Scientist: The target is a gamma-glutamylcyclotransferase family protein from Hyphomicrobiales: MRIFAFGTLKKGYALHDEGLSDAEFLGNYRTVQRFPMLIAGSWFAPMMLDAPGKGLRVKGELYNIAESKLPLLDALESVGSPGHFRKSIQVCRDDGSETGWAFAFLKSPDLAIPVHSGYLDEYTDGRFVPPWERQK

The starting nanobody, numbered sequentially like the target, is: QLQLVESGGGLVQAGGSLRLSCTASGSAWIMGWFRQGPGKEREFVAVIKLDDGITYYVDSVKGRFTISRDNAKNTLYLQMNSLKSEDTAVYYCAALGIEIYTKTYWGKGTRVTVSS

Predicted complex (target, then binder):
Amino acid sequence: MRIFAFGTLKKGYALHDEGLSDAEFLGNYRTVQRFPMLIAGSWFAPMMLDAPGKGLRVKGELYNIAESKLPLLDALESVGSPGHFRKSIQVCRDDGSETGWAFAFLKSPDLAIPVHSGYLDEYTDGRFVPPWERQK
Amino acid sequence: QLQLVESGGGLVQAGGSLRLSCTASGSAWIMGWFRQGPGKEREFVAVIKLDDGITYYVDSVKGRFTISRDNAKNTLYLQMNSLKSEDTAVYYCAALGIEIYTKTYWGKGTRVTVSS
């Protein structure tokens, strides 16, 4: 299975080691469609919103994983909570080659409150507060 | 540093049941079970998120295995019913997303053998 990591699942970011550290890295890719991707919420999360056609073509990393690992990624990305989705999207290399489908973790626009950035094409923000560092 | 101690492994006949336990010395964001069968890579089995209690399972164990926790005892359980020979593995307790660490912590494992 192919996973497009644009946010905290990317190498060097908060959820990578739990989610993708043993996954096969396939390279750097970009969404074929535009998506609103921005920093939002009380914890400064990178959110790619389920509103294709708006925003920018988002940069990310493509990984191959065993199908049996997908529920773990769903857990890390809170799929099953309202407004948290795993969706199949098209991605390609920067030169437009290698177009294909991958799962990505999208959010409802309703979750993007408050907003801390404009639309981004790449997540590099350092402010994300991981779930294990949050106050109760 | 987080300590994870598994127990409850053993030999069981196909169709039988077994309950694994994992006692943790601290808290994590997500706790769960992984397994490694003979000649196989370690695979995901089940996790529970500590903040909301939502559970996630690999498809091959859905309806047969139940993950649960006792927060007061800081103990994670895996109830394994309708066991099959393909469930034979070393089962590892895991803790993900600890406050001062971003890496997965592993127990030393408990062996489960399902005989036919």
């Amino acid at each position: 299975m192919r996973i497009f990591a644009f946010g905290t699942l990317k190498k060097g970011y908060a959820l990578h080691d739990e989610g993708l550290s043993d996954a096969e890295f396939l390279g750097n890719y970009r969404t074929v469609q535009r998506f609103p991707m921005l920093i939002a919420g009380s914890w400064f999360a990178p959110m790619m919103l389920d509103a294709p056609g708006k925003g920018l073509r988002v940069k990310g990393e493509l990984y191959n994983i065993a199908e049996s690992k997908l529920p773990l990624l769903d857990a890390l990305e809170s799929v099953g909570s309202p407004g948290h989705f795993r969706k199949s999207i098209q991605v390609c290399r920067d030169d437009g080659s290698e177009t294909g489908w991958a799962f990505a973790f999208l959010k409802s626009p309703d979750l993007a409150i408050p907003v801390h950035s404009g639309y981004l094409d790449e997540y590099t923000d350092g402010r994300f507060v991981p779930p294990w560092e949050r106050q109760k | 540093q987080l300590q994870l101690v598994e127990s409850g492994g053993g030999l069981v006949q196909a169709g039988g049941s077994l309950r694994l336990s994992c006692t943790a010395s601290g808290s994590a964001w997500i706790m769960g079970w992984f397994r490694q069968g003979p000649g196989k890579e370690r695979e995901f089995v089940a996790v529970i998120k500590l903040d909301d209690g939502i559970t996630y399972y690999v498809d091959s164990v859905k309806g047969r295995f139940t993950i649960s926790r006792d927060n007061a005892k800081n103990t994670l359980y895996l109830q394994m019913n309708s066991l099959k020979s393909e469930d034979t593995a070393v089962y590892y307790c895991a803790a993900l997303g600890i406050e001062i660490y971003t890496k997965t912590y592993w127990g030393k494992g408990t062996r489960v053998t399902v005989s036919s």

Colleague: All structures and binding outcomes here are computed predictions, with no experiment behind them.

Scientist: What happens with two nanobody substitutions together, Lys49 to Tyr in CDR2 and Leu96 to Ile in CDR3?

Colleague: That variant ranks far below the starting design. Lys49 rests against the target's Ala75 and hydrogen-bonds to its backbone and to Ser78, while Leu96 lies against the target's Glu18. The variant cannot be placed reliably, so its contacts are unknown and neither substitution can be singled out.

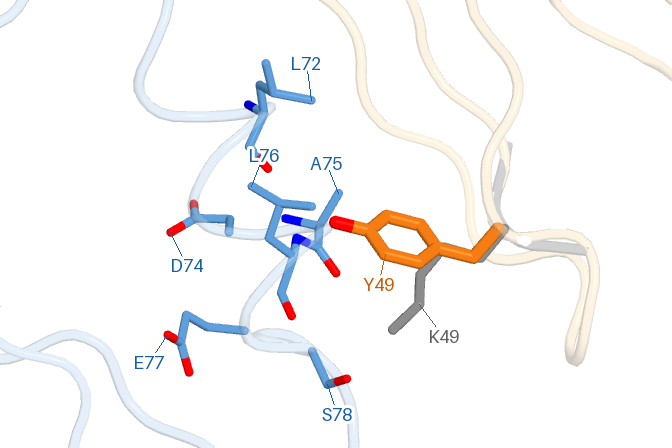
Lys49 to Tyr, overlaid on the earlier pose near target Ala75 and Ser78, with the old side chain gray, the new one orange and target residues blue. Only one of the repeated predictions is pictured each time, with dashes for its possible hydrogen bonds; a bond that most other predictions lack is treated as absent in the text.

Scientist: Back on the starting design, how does Trp29 to Asp in CDR1 fare?

Colleague: It is predicted to bind much more weakly. Trp29 sits against the target's Leu15, Leu76, Pro131 and Trp132. The aspartate variant has no dependable pose, but a small, charged side chain is probably a poor partner for that hydrophobic patch.

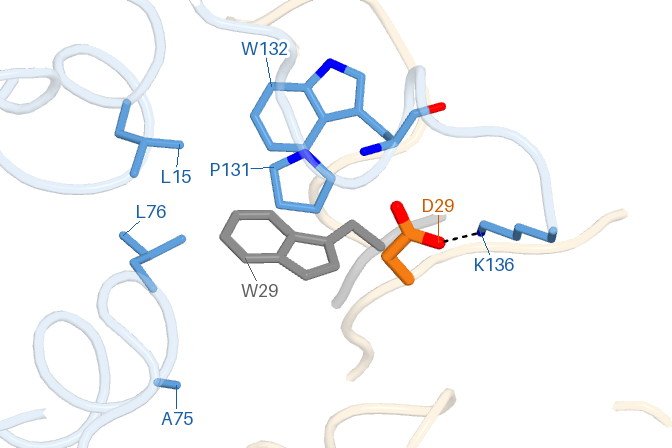
Trp29 to Asp, with target Leu15, Leu76, Pro131 and Trp132.

Scientist: And Lys49 to Val on its own?

Colleague: It ranks far worse than the start. Its placement is uncertain, but valine's short, nonpolar side chain cannot supply lysine's hydrogen bonds to the target's Ala75 and Ser78. I infer that this position needs both reach and a hydrogen-bond donor.

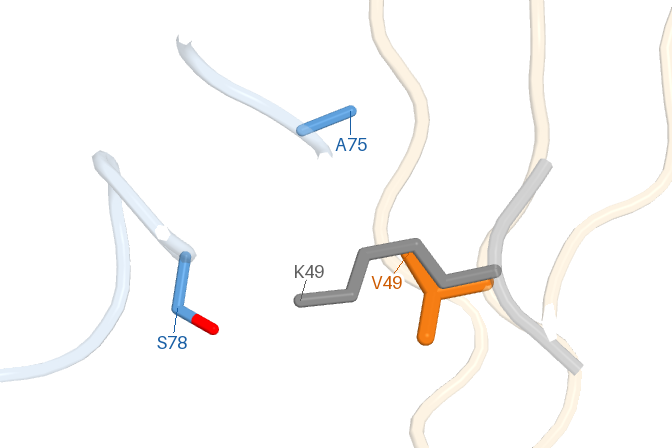
Lys49 to Val, beside target Ala75 and Ser78.

Scientist: What about Trp29 to Phe, which keeps an aromatic ring?

Colleague: That is predicted to weaken binding greatly. No trustworthy binding arrangement emerges, so I cannot say which contacts survive. Phenylalanine may simply be too small to span the target patch that tryptophan's two fused rings cover.

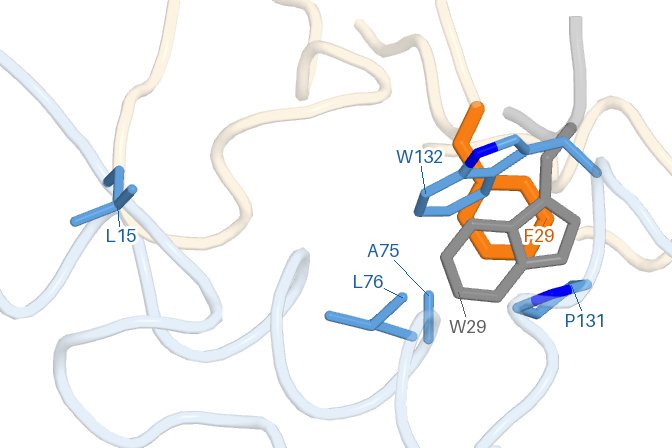
Trp29 to Phe, among target Leu15, Leu76, Pro131 and Trp132.

Scientist: How does Lys103 to Gly in CDR3 compare?

Colleague: It ranks higher and becomes the current lead. Lys103 only grazes the target's Glu18, whereas Gly103 hydrogen-bonds to it through the backbone. Glycine's flexibility may let the loop adopt the shape that bond requires, at the cost of a side chain that was making little contact.

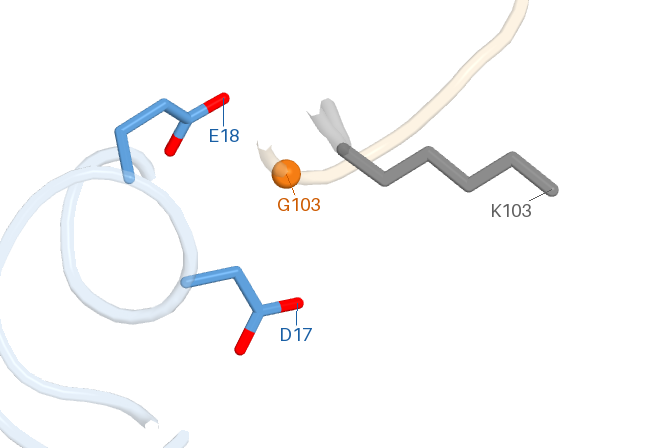
Lys103 to Gly, near target Asp17 and Glu18.

Scientist: With Gly103 kept, what does Glu99 to Pro do in the same loop?

Colleague: It is predicted to be helpful, and joins the current lead. Glu99 lies against the target's Lys136 and forms a salt bridge with it, while Pro99 just brushes the target's Trp132. That exchange does not explain the gain. Proline restricts the backbone, so it might steady a useful loop shape.

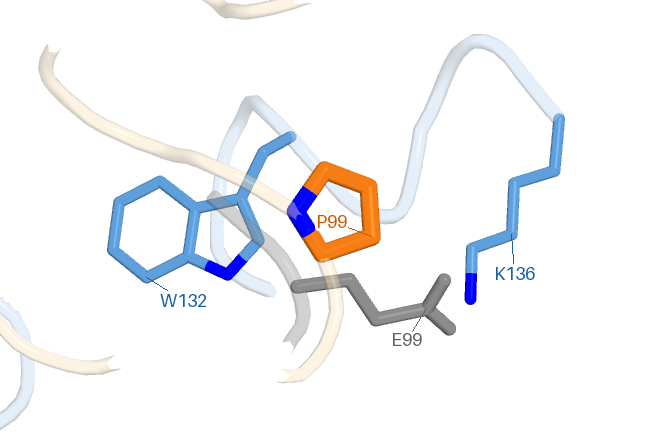
Glu99 to Pro, with target Trp132 and Lys136.

Scientist: On that background, what about Trp29 to Met?

Colleague: The variant ranks far lower. Methionine still meets the target's Leu76, Pro131 and Trp132 but misses Leu15, and the nanobody's Phe34 loses contact with the target's Leu72. Hydrophobic character alone seems insufficient here, perhaps because a flexible chain cannot stand in for a broad, rigid ring system.

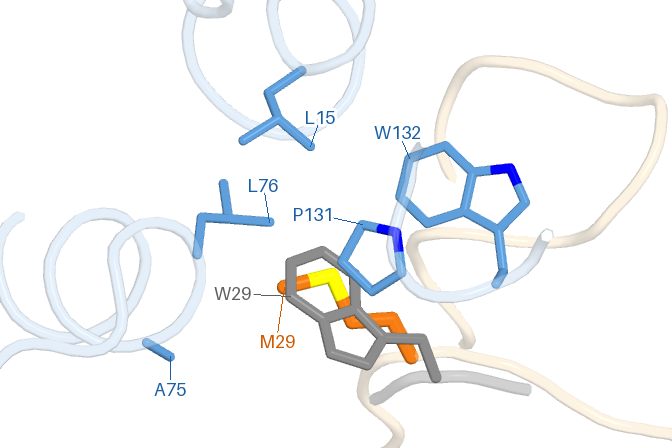
Trp29 to Met, alongside target Leu15, Leu76, Pro131 and Trp132.

Scientist: What is the effect of Tyr56 to Val, just past CDR2?

Colleague: Predicted binding is much weaker. Tyr56 lies across the target's helical residues Pro71, Asp74 and Ala75, and hydrogen-bonds to the backbone of Val79 in the adjoining loop. Valine keeps only Pro71 and Ala75, and the nanobody's Ile30 comes away from the target's Ala75. Tyrosine's length and hydroxyl probably let it bridge helix and loop.

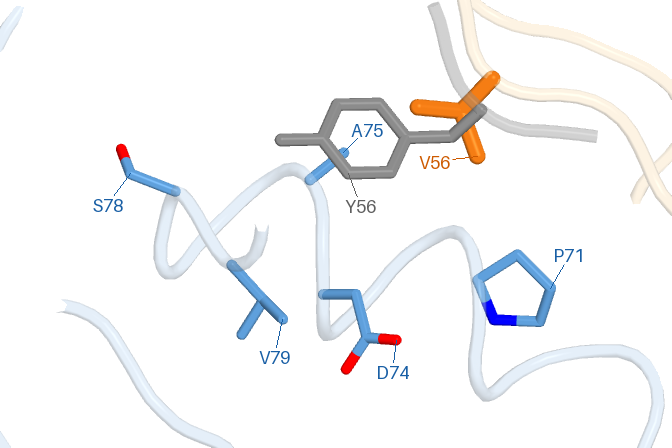
Tyr56 to Val, with target Pro71, Asp74, Ala75 and Val79.

Scientist: And Trp29 to Asn?

Colleague: It ranks far worse than the current lead. Of tryptophan's target partners, only Pro131 remains, and faintly. The nanobody's Thr102 and Gly103 lose their respective contacts with target Asp17 and Glu18, and its Asp59 approaches the similarly charged target Glu67. A small polar residue appears unable to anchor this patch even when uncharged.

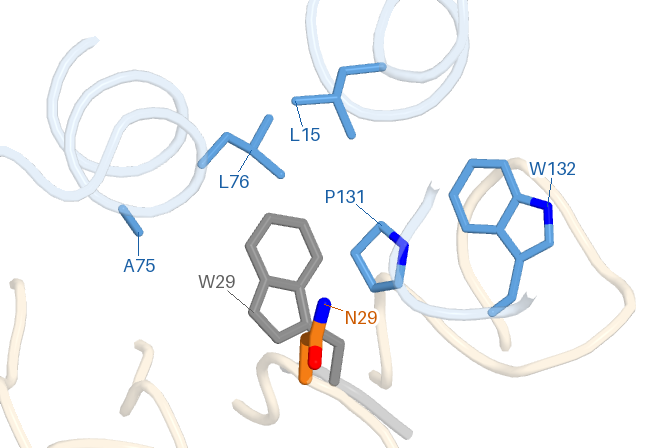
Trp29 to Asn, shown with target Leu15, Leu76, Pro131 and Trp132.

Scientist: How about Ile54 to Arg in CDR2, combined with Ile100 to Gly in CDR3?

Colleague: This variant is predicted to bind more tightly, so both substitutions enter the current lead. Ile54 scarcely reaches the target's Ser81, whereas Arg54 rests on it and hydrogen-bonds to both Ser81 and the backbone of Gly80. Position 100 has no persistent target contact either way, and the nanobody's Asp59 moves near the target's Glu67, a possible repulsion. Arginine's long, polar side chain plausibly suits this target loop, but its effect cannot be separated from glycine's.

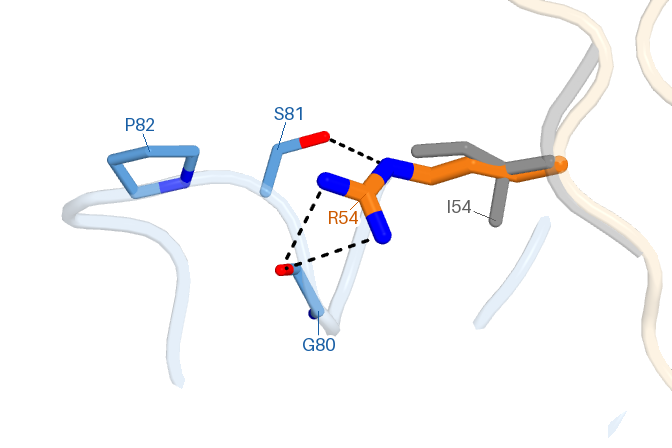
Ile54 to Arg, beside target Gly80, Ser81 and Pro82.

Scientist: What comes of pairing Lys49 to Thr with Gly97 to Ile in CDR3?

Colleague: The pair is predicted to be very harmful. Gly97 only skims the target's Glu18 and Trp132, while Ile97 settles against Leu76, Pro131 and Trp132, and the nanobody's Gly100 gains a backbone-to-backbone hydrogen bond with that tryptophan. However, Thr49 keeps none of lysine's contacts, Trp29 loses target Leu15 and Leu76, and Ile30 loses target Ala75. Isoleucine may crowd Trp29, though losing the lysine could be enough by itself.

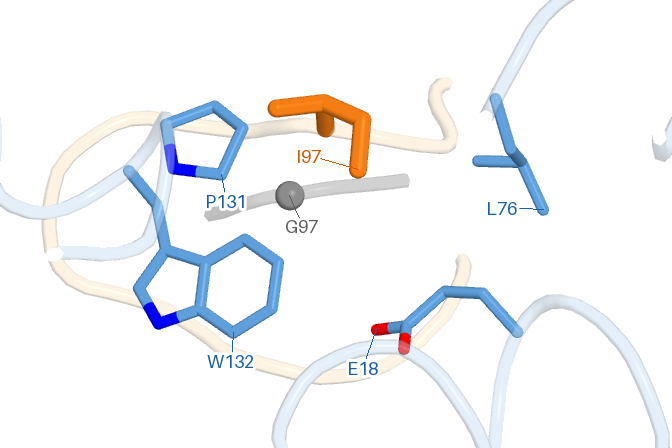
Gly97 to Ile, with target Glu18, Leu76, Pro131 and Trp132.

Scientist: Where does Val47 to Ala, just before CDR2, rank?

Colleague: About level with the current lead, which keeps its valine. Val47 makes only glancing contact with the target's Leu72 and Ala75. Alanine has no lasting contact, while the nanobody's Ile30 gains one with the target's Leu76. The extra bulk of valine seems to matter little.

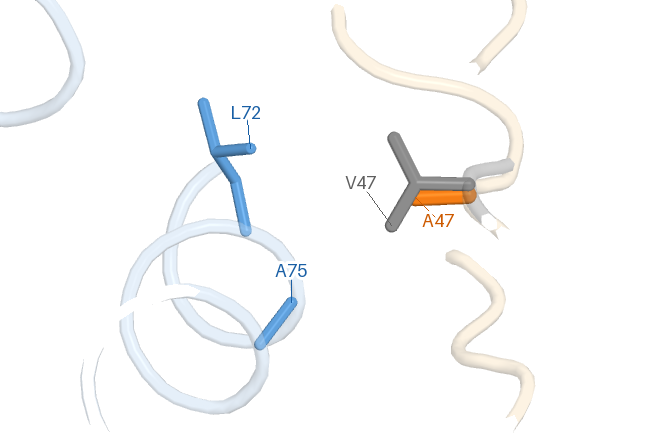
Val47 to Ala, near target Leu72 and Ala75.

Scientist: What about Tyr56 to Glu together with Leu96 to Ile?

Colleague: That ranks lower. Glu56 still meets the target's Pro71 and Ala75, but loses the bond to Val79 and puts a negative charge near Asp74. The nanobody's Ile30 and Arg54 also lose their packing against target Ala75 and Ser81, respectively. Ile96 contacts the target's Glu18 as leucine does, so position 56 is the likelier cause, although the pair cannot prove it.

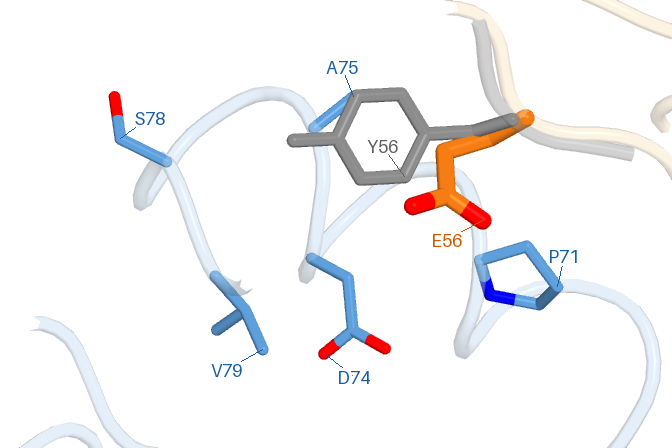
Tyr56 to Glu, alongside target Pro71, Asp74, Ala75 and Val79.

Scientist: And Arg54 to His with Leu96 to Pro?

Colleague: Together they are predicted to weaken binding sharply. Histidine loses arginine's hydrogen bonds to the target's Gly80 and Ser81, and hardly reaches the latter. Pro96 stays against the target's Glu18, and the neighboring Gly97 gains a backbone hydrogen bond to it, but Ile30 parts from target Ala75 and Thr102 from target Asp17. Histidine's shorter reach, proline's constraint on CDR3, or both could be responsible.

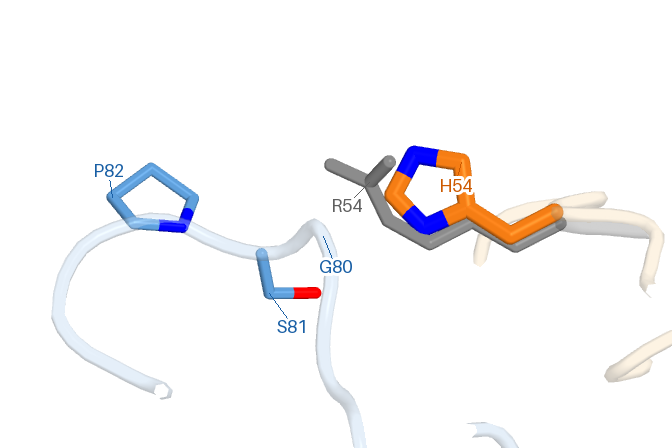
Arg54 to His, with target Gly80, Ser81 and Pro82.

Scientist: How does Gly97 to Arg do alone?

Colleague: It ranks worse than the current lead. Where glycine makes only light contact, arginine presses against the target's Glu18 and Trp132, forms a salt bridge with Glu18 and hydrogen-bonds to the backbone of Ala14. Meanwhile, the nanobody's Thr102 loses the target's Asp17. These contacts do not readily explain the drop, though fitting in a large side chain may strain the loop.

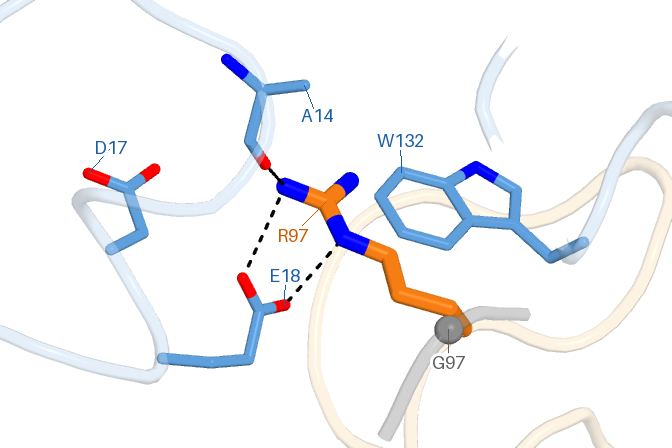
Gly97 to Arg, among target Ala14, Asp17, Glu18 and Trp132.

Scientist: Which design ranks highest overall?

Colleague: The one carrying Ile54 to Arg, Glu99 to Pro, Ile100 to Gly and Lys103 to Gly. It ranks far above the start, and its interface is predicted with confidence. Its sequence is: QLQLVESGGGLVQAGGSLRLSCTASGSAWIMGWFRQGPGKEREFVAVIKLDDGRTYYVDSVKGRFTISRDNAKNTLYLQMNSLKSEDTAVYYCAALGIPGYTGTYWGKGTRVTVSS

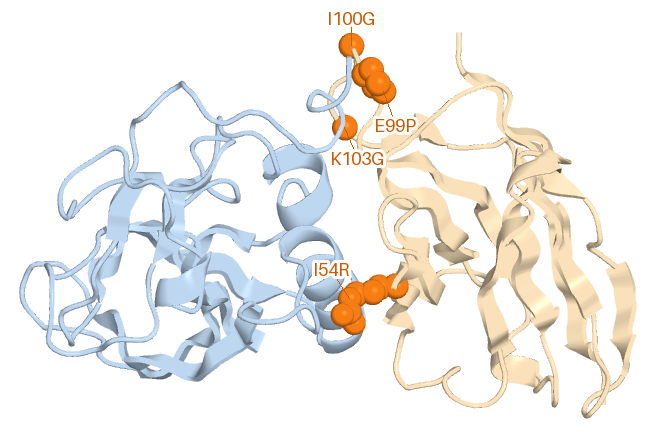
The whole final complex, with the target pale blue, the nanobody pale orange and side chains that differ from the start as orange spheres.

Scientist: So what does this target want from a binder?

Colleague: The predictions favor a broad aromatic side chain, Trp29, on the target's hydrophobic patch of Leu15, Leu76, Pro131 and Trp132. They also favor long side chains that can hydrogen-bond where the target's helix gives way to a loop: Lys49 for Ala75 and Ser78, and Tyr56 for Val79. Arg54 does likewise at target Gly80 and Ser81, though its evidence comes only from paired substitutions. The nanobody's Ile30, Phe34, Phe44 and Val58 add nonpolar surface along that helix, but no variant tests them.

In CDR3, backbone shape seems to count for more than extra contacts. The preferred loop has Pro99 against target Trp132, Thr102 against target Asp17, and Leu96 and the Gly103 backbone engaging target Glu18. The predictions argue against smaller residues at nanobody position 29, losing the lysine at 49, short or acidic residues at 56, and bulk at 97, even when it brings new contacts.